The target is the lichenan-specific phosphotransferase enzyme IIB component from Bacillota.

Target sequence: MKIVLCCAGGFSTTMLMDSMKNTIKKSEKLKEKDFKFIAIPVDILESEVEGCDAVVVGPQIAHKLDYIKSIIDPHEIPYVVVDKETYGKMDGATVLKKVLIECKKADMKKIK

Starting antibody Fv, with heavy chain (HC) and light chain (LC) each numbered sequentially: VH: QVQLQESGPGLVKPSETLSLTCTVSGFSISDSELHWVRQAPGKGLEWLGVILYGKLTSYNTPFTSRLTISVDTSKNQFSLKLSSVTAADTAVYYCARLDDDGEMHWGQGTLVTVSS VL: EIVLTQSPDFQSVTPKEKVTITCRASQSADSFVHWYQQKPDQSPKLLIKHNSILLSGIPSRFSGSGSGTDFTLTINSLEAEDAATYYCQQNANNQMTFGQGTKLEIK

Folding the sequences together gives this model.
Amino acid sequence: MKIVLCCAGGFSTTMLMDSMKNTIKKSEKLKEKDFKFIAIPVDILESEVEGCDAVVVGPQIAHKLDYIKSIIDPHEIPYVVVDKETYGKMDGATVLKKVLIECKKADMKKIK
Amino acid sequence: QVQLQESGPGLVKPSETLSLTCTVSGFSISDSELHWVRQAPGKGLEWLGVILYGKLTSYNTPFTSRLTISVDTSKNQFSLKLSSVTAADTAVYYCARLDDDGEMHWGQGTLVTVSS
Amino acid sequence: EIVLTQSPDFQSVTPKEKVTITCRASQSADSFVHWYQQKPDQSPKLLIKHNSILLSGIPSRFSGSGSGTDFTLTINSLEAEDAATYYCQQNANNQMTFGQGTKLEIK
């Protein structure tokens, strides 16, 4: 599963990504080898859409959501917009849960 | 218009605490990624630490025992405290903000000299 | 920690010539390398963000390239006002770092 985290800069998004990875390390059910995380500036999202299973949108670029959707919607890629409180706490567990829920919803739509 | 301005004493005695404040206008500290960077005379830029959205701090590893970054949201200010200073801490200190487009905006810098 | 090593440390260049400054990262910095110009007694000025994106108001003679571990700042047709110290910087992880700087002088 390839998860792309979009941001304005890499520092805070890398910290969130590490929190998500640590959540997986502590999980009895999730395996690190099943996940690939990439943090990118939103400006290069189009180059990373190949094979992407989900996009995480940082709160600082939430105003660019229409642009992001123009890239990911043709590929039917689900997304999560992280609220400022979750992002400020670096709550990777909450973000990961939301991502997995959106991925499951997207998979259910494709089965029909 | 986004503006950042450093303020504080220009002279600090060895073994004491260096204390600086950055006053911010044009944006809220609680919505910002805010950094401290320093530059010793004739030397390169050295990152000190960050405060994210007024809550989460991260420090450059050599400074973790001496450095505190804090905020005063009512004054839209964030601060640097560096304890147990030596002559090696003599530098121009910059505050800086990473904006929503990934662009760093810098204050003018303030020279702090550590001397007896 | 990602260590950034610039090359050269110093270069003296004739006006109108092409200048290339390299930045090598000790591990991948992905798309999170930025280039700054700093003149004496001034704050650093951002020229290029995210490896290759030129900031508004920066002359088109400046360009950036690279990804992963190898990054380049190029100045085509150098001008006298380009005499400065140049830094690469990364924020790809939780430890921001700068290159040691490249001082550029004009002959």

Every structure and outcome here comes from comparing computed models, and none from measurement.

What does HC G102M with LC H50N do to the starting design, our first baseline? Predicted binding is weaker. HC Gly102 only grazes target Ala8, while LC His50 rests against target Pro41 and hydrogen-bonds to Asp43 and the Ala8 backbone. Methionine may crowd the site, or asparagine may fall short of those partners, but the mutant cannot be placed reliably enough to tell.

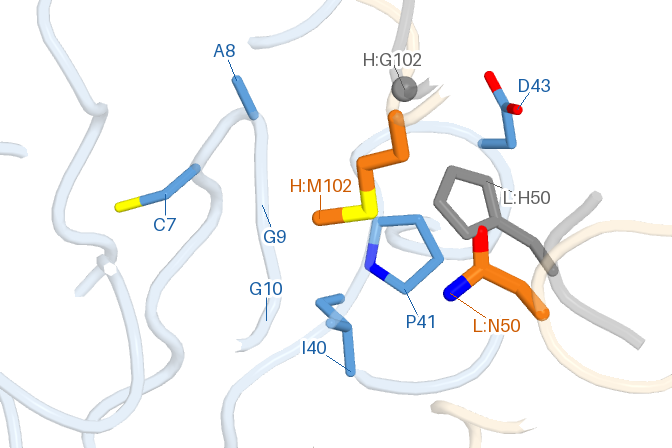
HC G102M and LC H50N near target Ala8, Pro41 and Asp43, with old side chains gray, new ones orange and target residues blue. Only one of the repeated predictions is pictured each time, with dashes for its possible hydrogen bonds; only those that persist from model to model count as bonds in the text.

How about HC L52K with LC F32N? This is a far poorer predicted binder. HC Leu52 lies against target Ser12 and Met15, and LC Phe32 covers target Cys7, Gly9, Gly10 and Ala39 through Pro41. The mutant's position is uncertain, but both swaps put polar groups where hydrophobic ones fitted, so either could be costly.

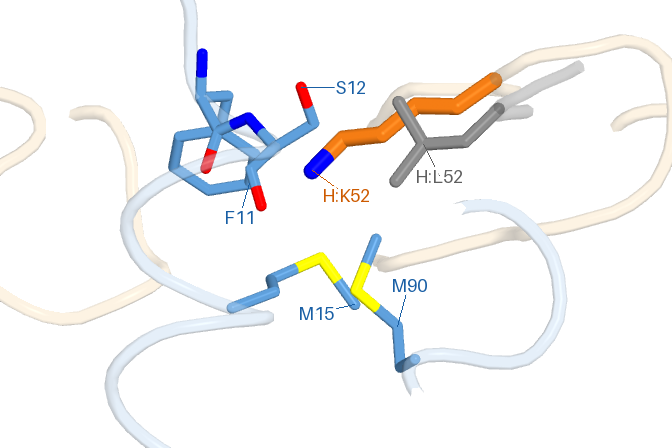
HC L52K beside target Phe11, Ser12, Met15 and Met90.

What follows from HC D100L with LC K49H? Predicted binding weakens. HC Asp100 meets target Gln60 and His63, polar neighbours that may suit leucine less well, and framework residue LC Lys49 brushes target Asp43. With two swaps and no dependable model of the complex, neither can be singled out.

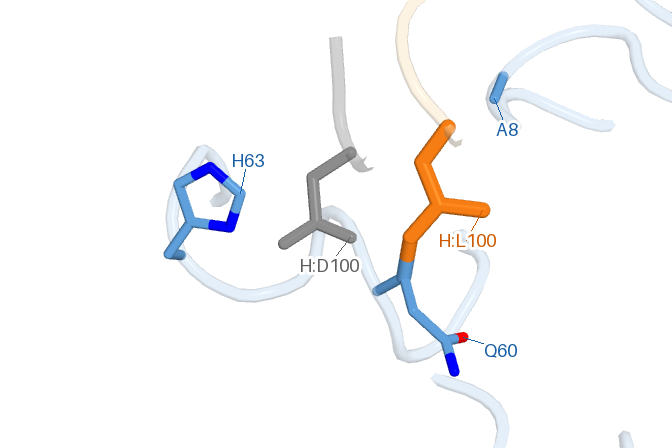
HC D100L with target Ala8, Gln60 and His63.

And LC N94M on its own? It makes a poorer predicted binder. LC Asn94 has only glancing contact with target Phe11, Thr14 and Met15. Where methionine settles is unresolved, but the result suggests that a larger, nonpolar side chain is unwelcome here despite the hydrophobic neighbours.

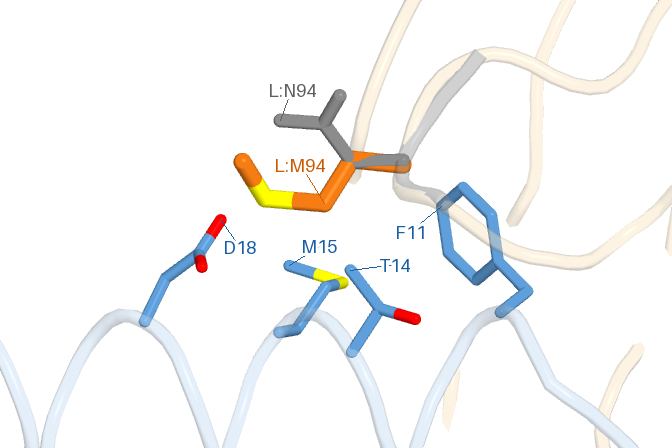
LC N94M among target Phe11, Thr14, Met15 and Asp18.

Where does HC E33Y/D100E land? Its predicted binding is weaker than the baseline's. HC Glu33 skims target Phe11 and Ser12, and HC Asp100 sits against target Gln60 and His63. Both swaps add bulk, so crowding is plausible, though there is no trustworthy structure to confirm it.

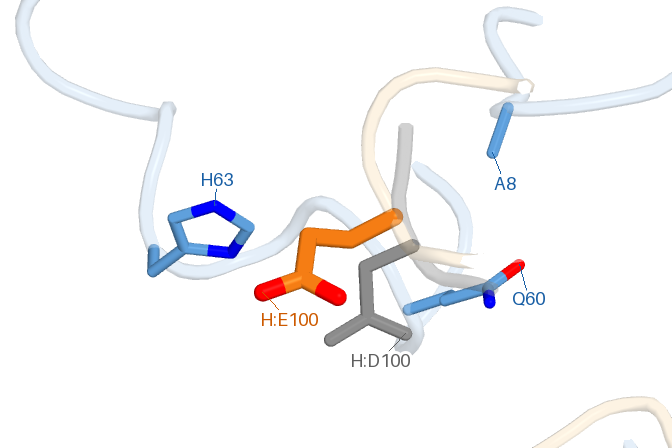
HC D100E near target Ala8, Gln60 and His63.

What would you expect of HC D31S/L56D? The mutant is a poorer predicted binder. HC Asp31 forms a salt bridge with target Lys84, which neutral serine cannot keep. HC Leu56 leans on target Met15 and Met90, unpromising company for a charged aspartate. Either swap could be responsible, and the new arrangement is uncertain.

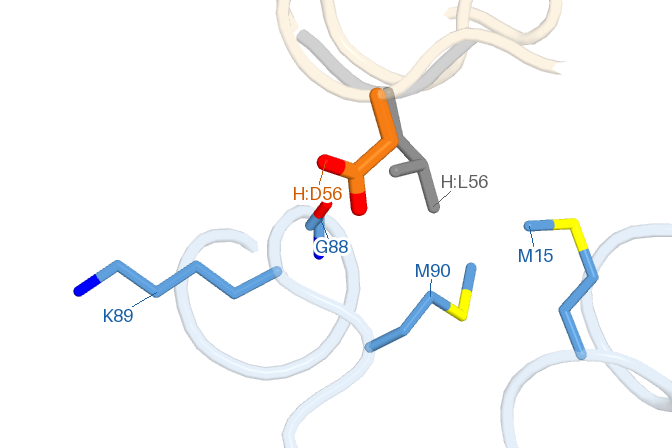
HC L56D beside target Met15, Gly88, Lys89 and Met90.

Does removing a hydroxyl, with HC Y53F, matter? Yes, predicted binding is stronger, and this mutant becomes the baseline. Both rings lie against target Tyr87, so the local contact does not explain the gain. Elsewhere, HC Gly102 acquires a backbone-to-backbone hydrogen bond with target Ala8, which may reflect a small shift in how the antibody sits.

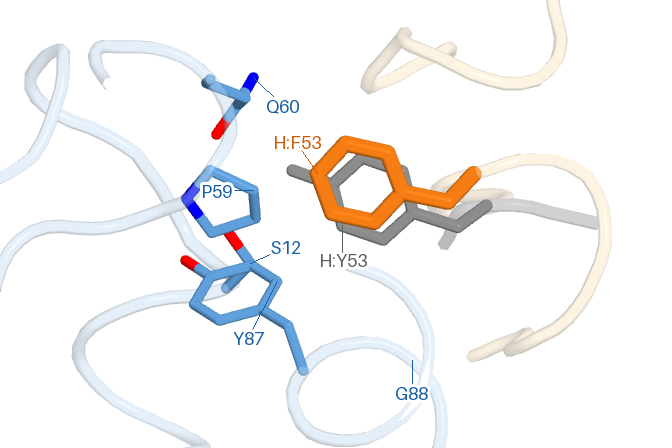
HC Y53F with target Pro59, Gln60 and Tyr87.

What happens with HC D101P, in the third heavy-chain loop? Predicted binding is far weaker. HC Asp101 makes a salt bridge to target Lys64. Proline removes the charge and also restricts the backbone, so a lost ion pair, a distorted loop or both could be at work; the mutant has no reliable placement.

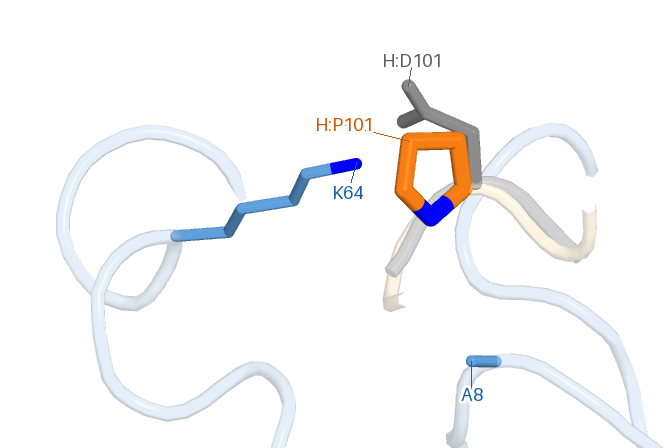
HC D101P near target Ala8 and Lys64.

How does HC E33T fare alongside LC N94S? Predicted binding is about the same, and the baseline stays. In it, HC Glu33 and LC Asn94 both touch target Phe11. In the mutant, HC Thr33 hydrogen-bonds to target Gln60 and LC Ser94 meets target Met15. The target's backbone gains hydrogen bonds with LC His50 and LC Asn91 but loses its bond with HC Gly102, so the changes may cancel.

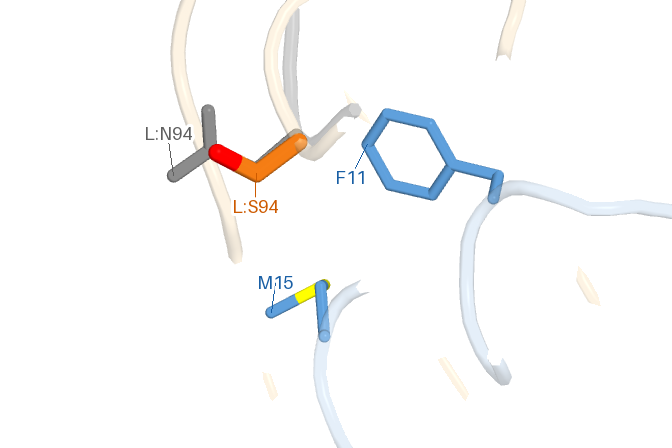
LC N94S beside target Phe11 and Met15.

What if HC E33D keeps the charge but shortens the side chain? We get a poorer predicted binder. HC Glu33 rests on target Phe11, whereas aspartate scarcely reaches Phe11 or Ser12. Length alone is an unlikely explanation, since the short threonine is tolerated in the previous pair. Perhaps aspartate gives up the contact without finding a replacement.

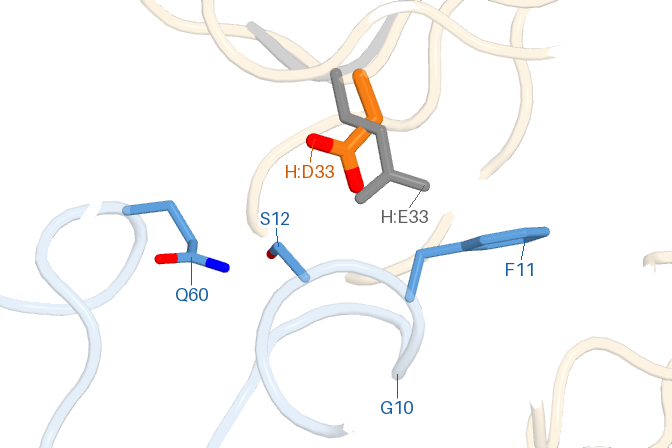
HC E33D with target Phe11, Ser12 and Gln60.

What comes of HC K55Q with LC N91D? This is a far better predicted binder, and both swaps enter the baseline. HC Lys55 has no lasting partner, but glutamine reaches target Gly88. LC Asn91 hydrogen-bonds to the backbone of target Gly9; aspartate instead nestles against Gly10, bonds to its backbone and makes a main-chain hydrogen bond with Phe11. The bond from HC Gly102 to target Ala8 disappears. Backbone amides in a glycine-rich turn often welcome a carboxylate, which may explain the gain, although neither swap is tested alone.

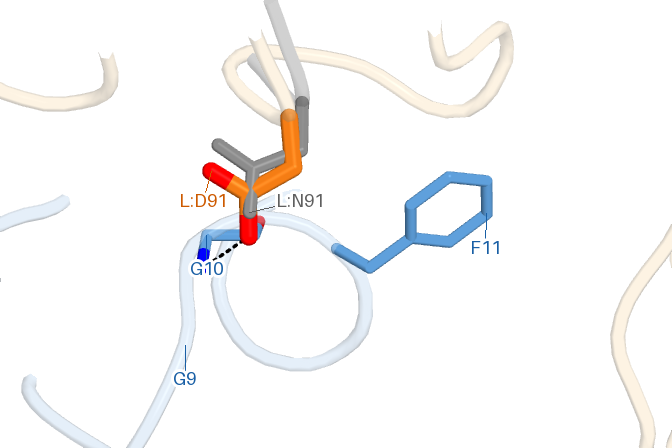
LC N91D beside target Gly9, Gly10 and Phe11.

How does the third light-chain loop take LC N94L/M96L? Predicted binding becomes far weaker. LC Asn94 contacts target Met15, and leucine extends that to Phe11 and Thr14. However, LC Leu96 loses methionine's faint touch on target Phe11, HC Gln55 leaves target Gly88, and HC Asp100 leaves target His63. Hydrophobic bulk at LC 94 may unseat the rest of the interface, consistent with N94M, though M96L could contribute.

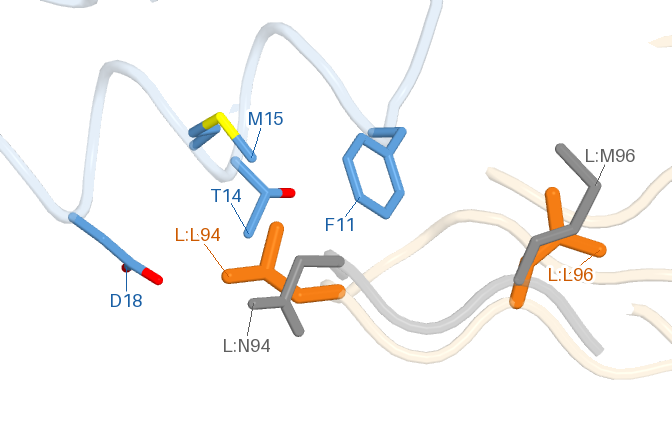
LC N94L/M96L among target Phe11, Thr14, Met15 and Asp18.

And LC L55V/A92Y? The mutant is a better predicted binder and takes over as the baseline. Neither residue at LC 55 holds a steady target contact. LC Ala92 hydrogen-bonds through its backbone to target Thr14, while tyrosine lies against that residue. Further off, HC Phe53 reaches target Lys84, HC Leu98 meets target Ala8, and the HC Asp100 backbone bonds to target Lys64. The broad ring may help seat the antibody, but the credit belongs to the pair.

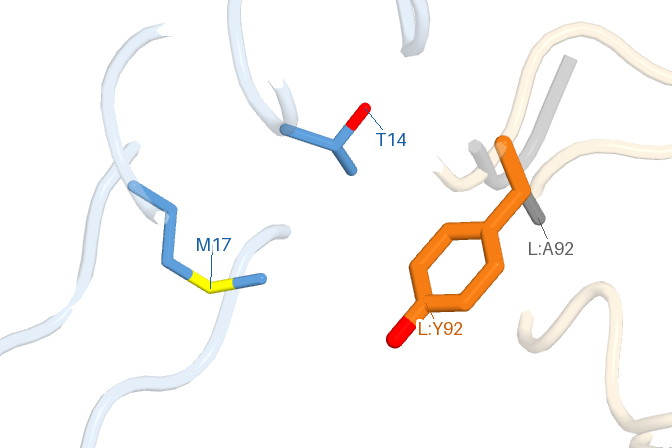
LC A92Y near target Thr14 and Met17.

Does HC L56V make a difference? Predicted binding is essentially unchanged, so leucine stays. HC Leu56 touches target Met90, whereas valine touches Lys89 and forms a main-chain hydrogen bond with Gly88. HC Leu52 takes up the Met90 contact, while HC Asp100 loses its backbone bond to target Lys64. It looks like an even trade.

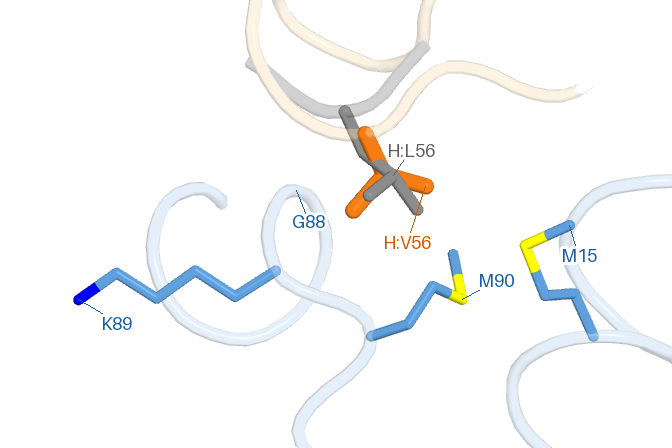
HC L56V with target Gly88, Lys89 and Met90.

What is your guess for LC H50R? It gives a poorer predicted binder. LC His50 sits against target Pro41; arginine keeps that contact and adds a salt bridge to Asp43. Yet the heavy chain's contacts shift, gaining at target Gly88 and Met90 while HC Leu52 leaves target Ser12 and HC Asp100 loses its bond to target Lys64. Accommodating the long side chain may cost more than the salt bridge returns.

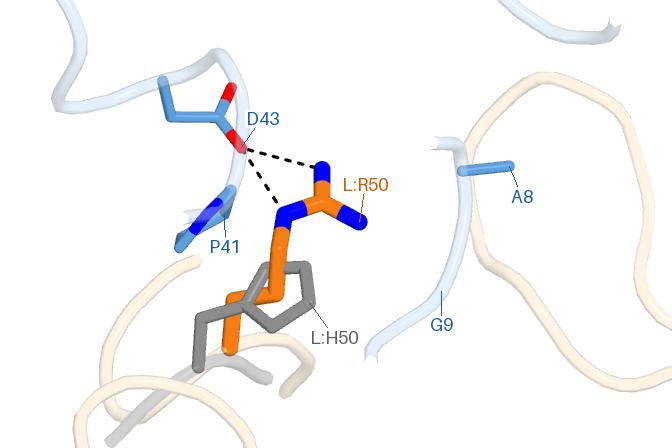
LC H50R beside target Ala8, Pro41 and Asp43.

How does LC S31M/F32S compare? Predicted binding is weaker. LC Ser31 touches target Pro41, and LC Phe32 spans target Gly9, Gly10 and Ala39 through Pro41. Afterwards, methionine merely brushes target Ala39 and Ile44, and serine grazes Thr14. LC Asp91 also loses its bond to target Gly10. Uncovering this patch probably outweighs the new contacts of HC Glu33 with target Phe11 and Ser12.

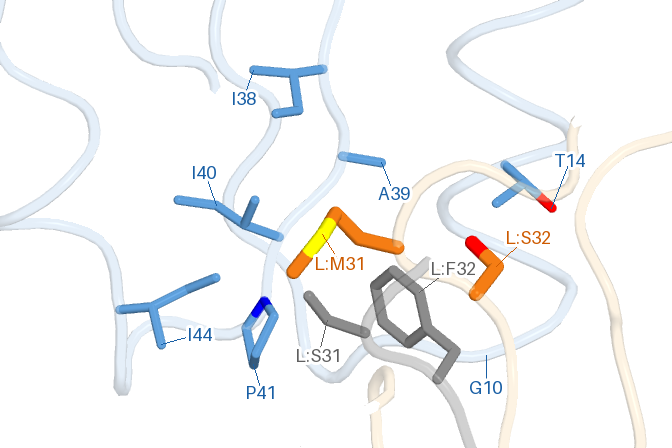
LC S31M/F32S with target Thr14, Ala39, Pro41 and Ile44.

What about exchanging rings for other rings, in LC F32W/Y92F? Predicted binding holds about level, and the baseline is kept. LC Trp32 covers the same patch as phenylalanine and adds a hydrogen bond to the backbone of target Ala39. LC Phe92 still meets target Thr14, suggesting that the tyrosine hydroxyl is dispensable. Any benefit may be offset as HC Phe53 trades target Pro59 and Lys84 for Gly88, and HC Leu98 leaves target Ala8.

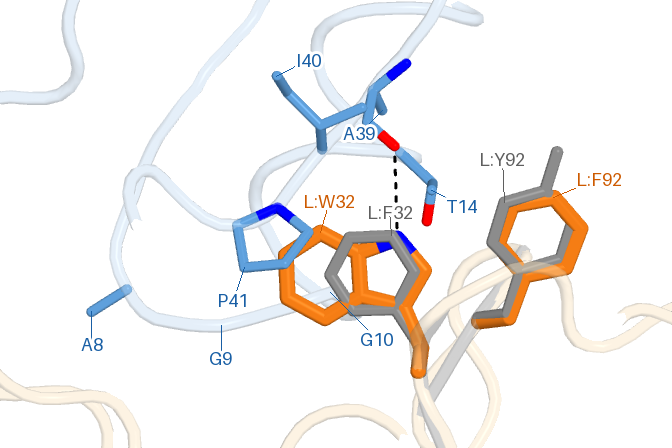
LC F32W/Y92F near target Gly10, Thr14, Ala39 and Pro41.

The best design overall carries HC Y53F/K55Q and LC L55V/N91D/A92Y. It is a far better predicted binder than the start, and its interface is modelled with confidence.

Final sequence: VH: QVQLQESGPGLVKPSETLSLTCTVSGFSISDSELHWVRQAPGKGLEWLGVILFGQLTSYNTPFTSRLTISVDTSKNQFSLKLSSVTAADTAVYYCARLDDDGEMHWGQGTLVTVSS VL: EIVLTQSPDFQSVTPKEKVTITCRASQSADSFVHWYQQKPDQSPKLLIKHNSILVSGIPSRFSGSGSGTDFTLTINSLEAEDAATYYCQQDYNNQMTFGQGTKLEIK

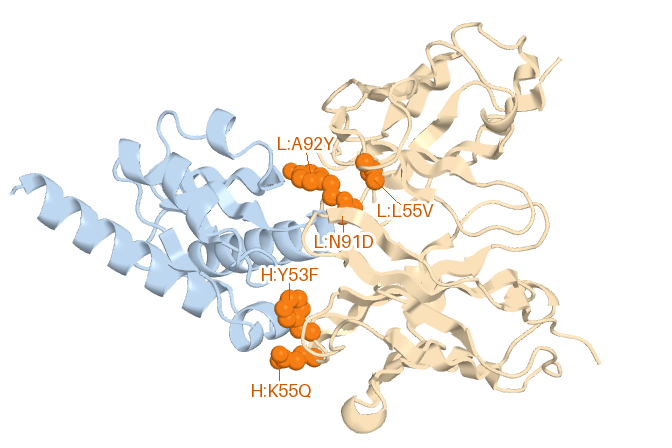
The whole final complex, with the target pale blue, the binder pale orange and side chains that differ from the start as orange spheres.

So what does this target want from a binder? Around target Gly9 to Phe11 and nearby Pro41, the predictions favor an aromatic ring at LC 32, histidine at LC 50 and aspartate at LC 91, with another ring at LC 92 against target Thr14. The evidence for LC 32, 91 and 92 comes from paired swaps, as does that for glutamine at HC 55 beside target Gly88. HC Trp47, Val50 and Ser58 also surround target Phe11, but are never varied.

On the heavy chain, the predictions favor phenylalanine over tyrosine at 53, and hydrophobic side chains at 52 and 56. They also support keeping HC Asp31 and Asp101 opposite target Lys84 and Lys64, and HC Asp100 beside target His63.

They disfavor proline at HC 101, aspartate at HC 33, arginine at LC 50 and hydrophobic bulk at LC 94, where a small polar residue fits. Paired swaps also caution against charges at HC 52 or 56 and small polar residues at LC 32. In these models, an added contact is worth having only when the rest of the interface can accommodate it.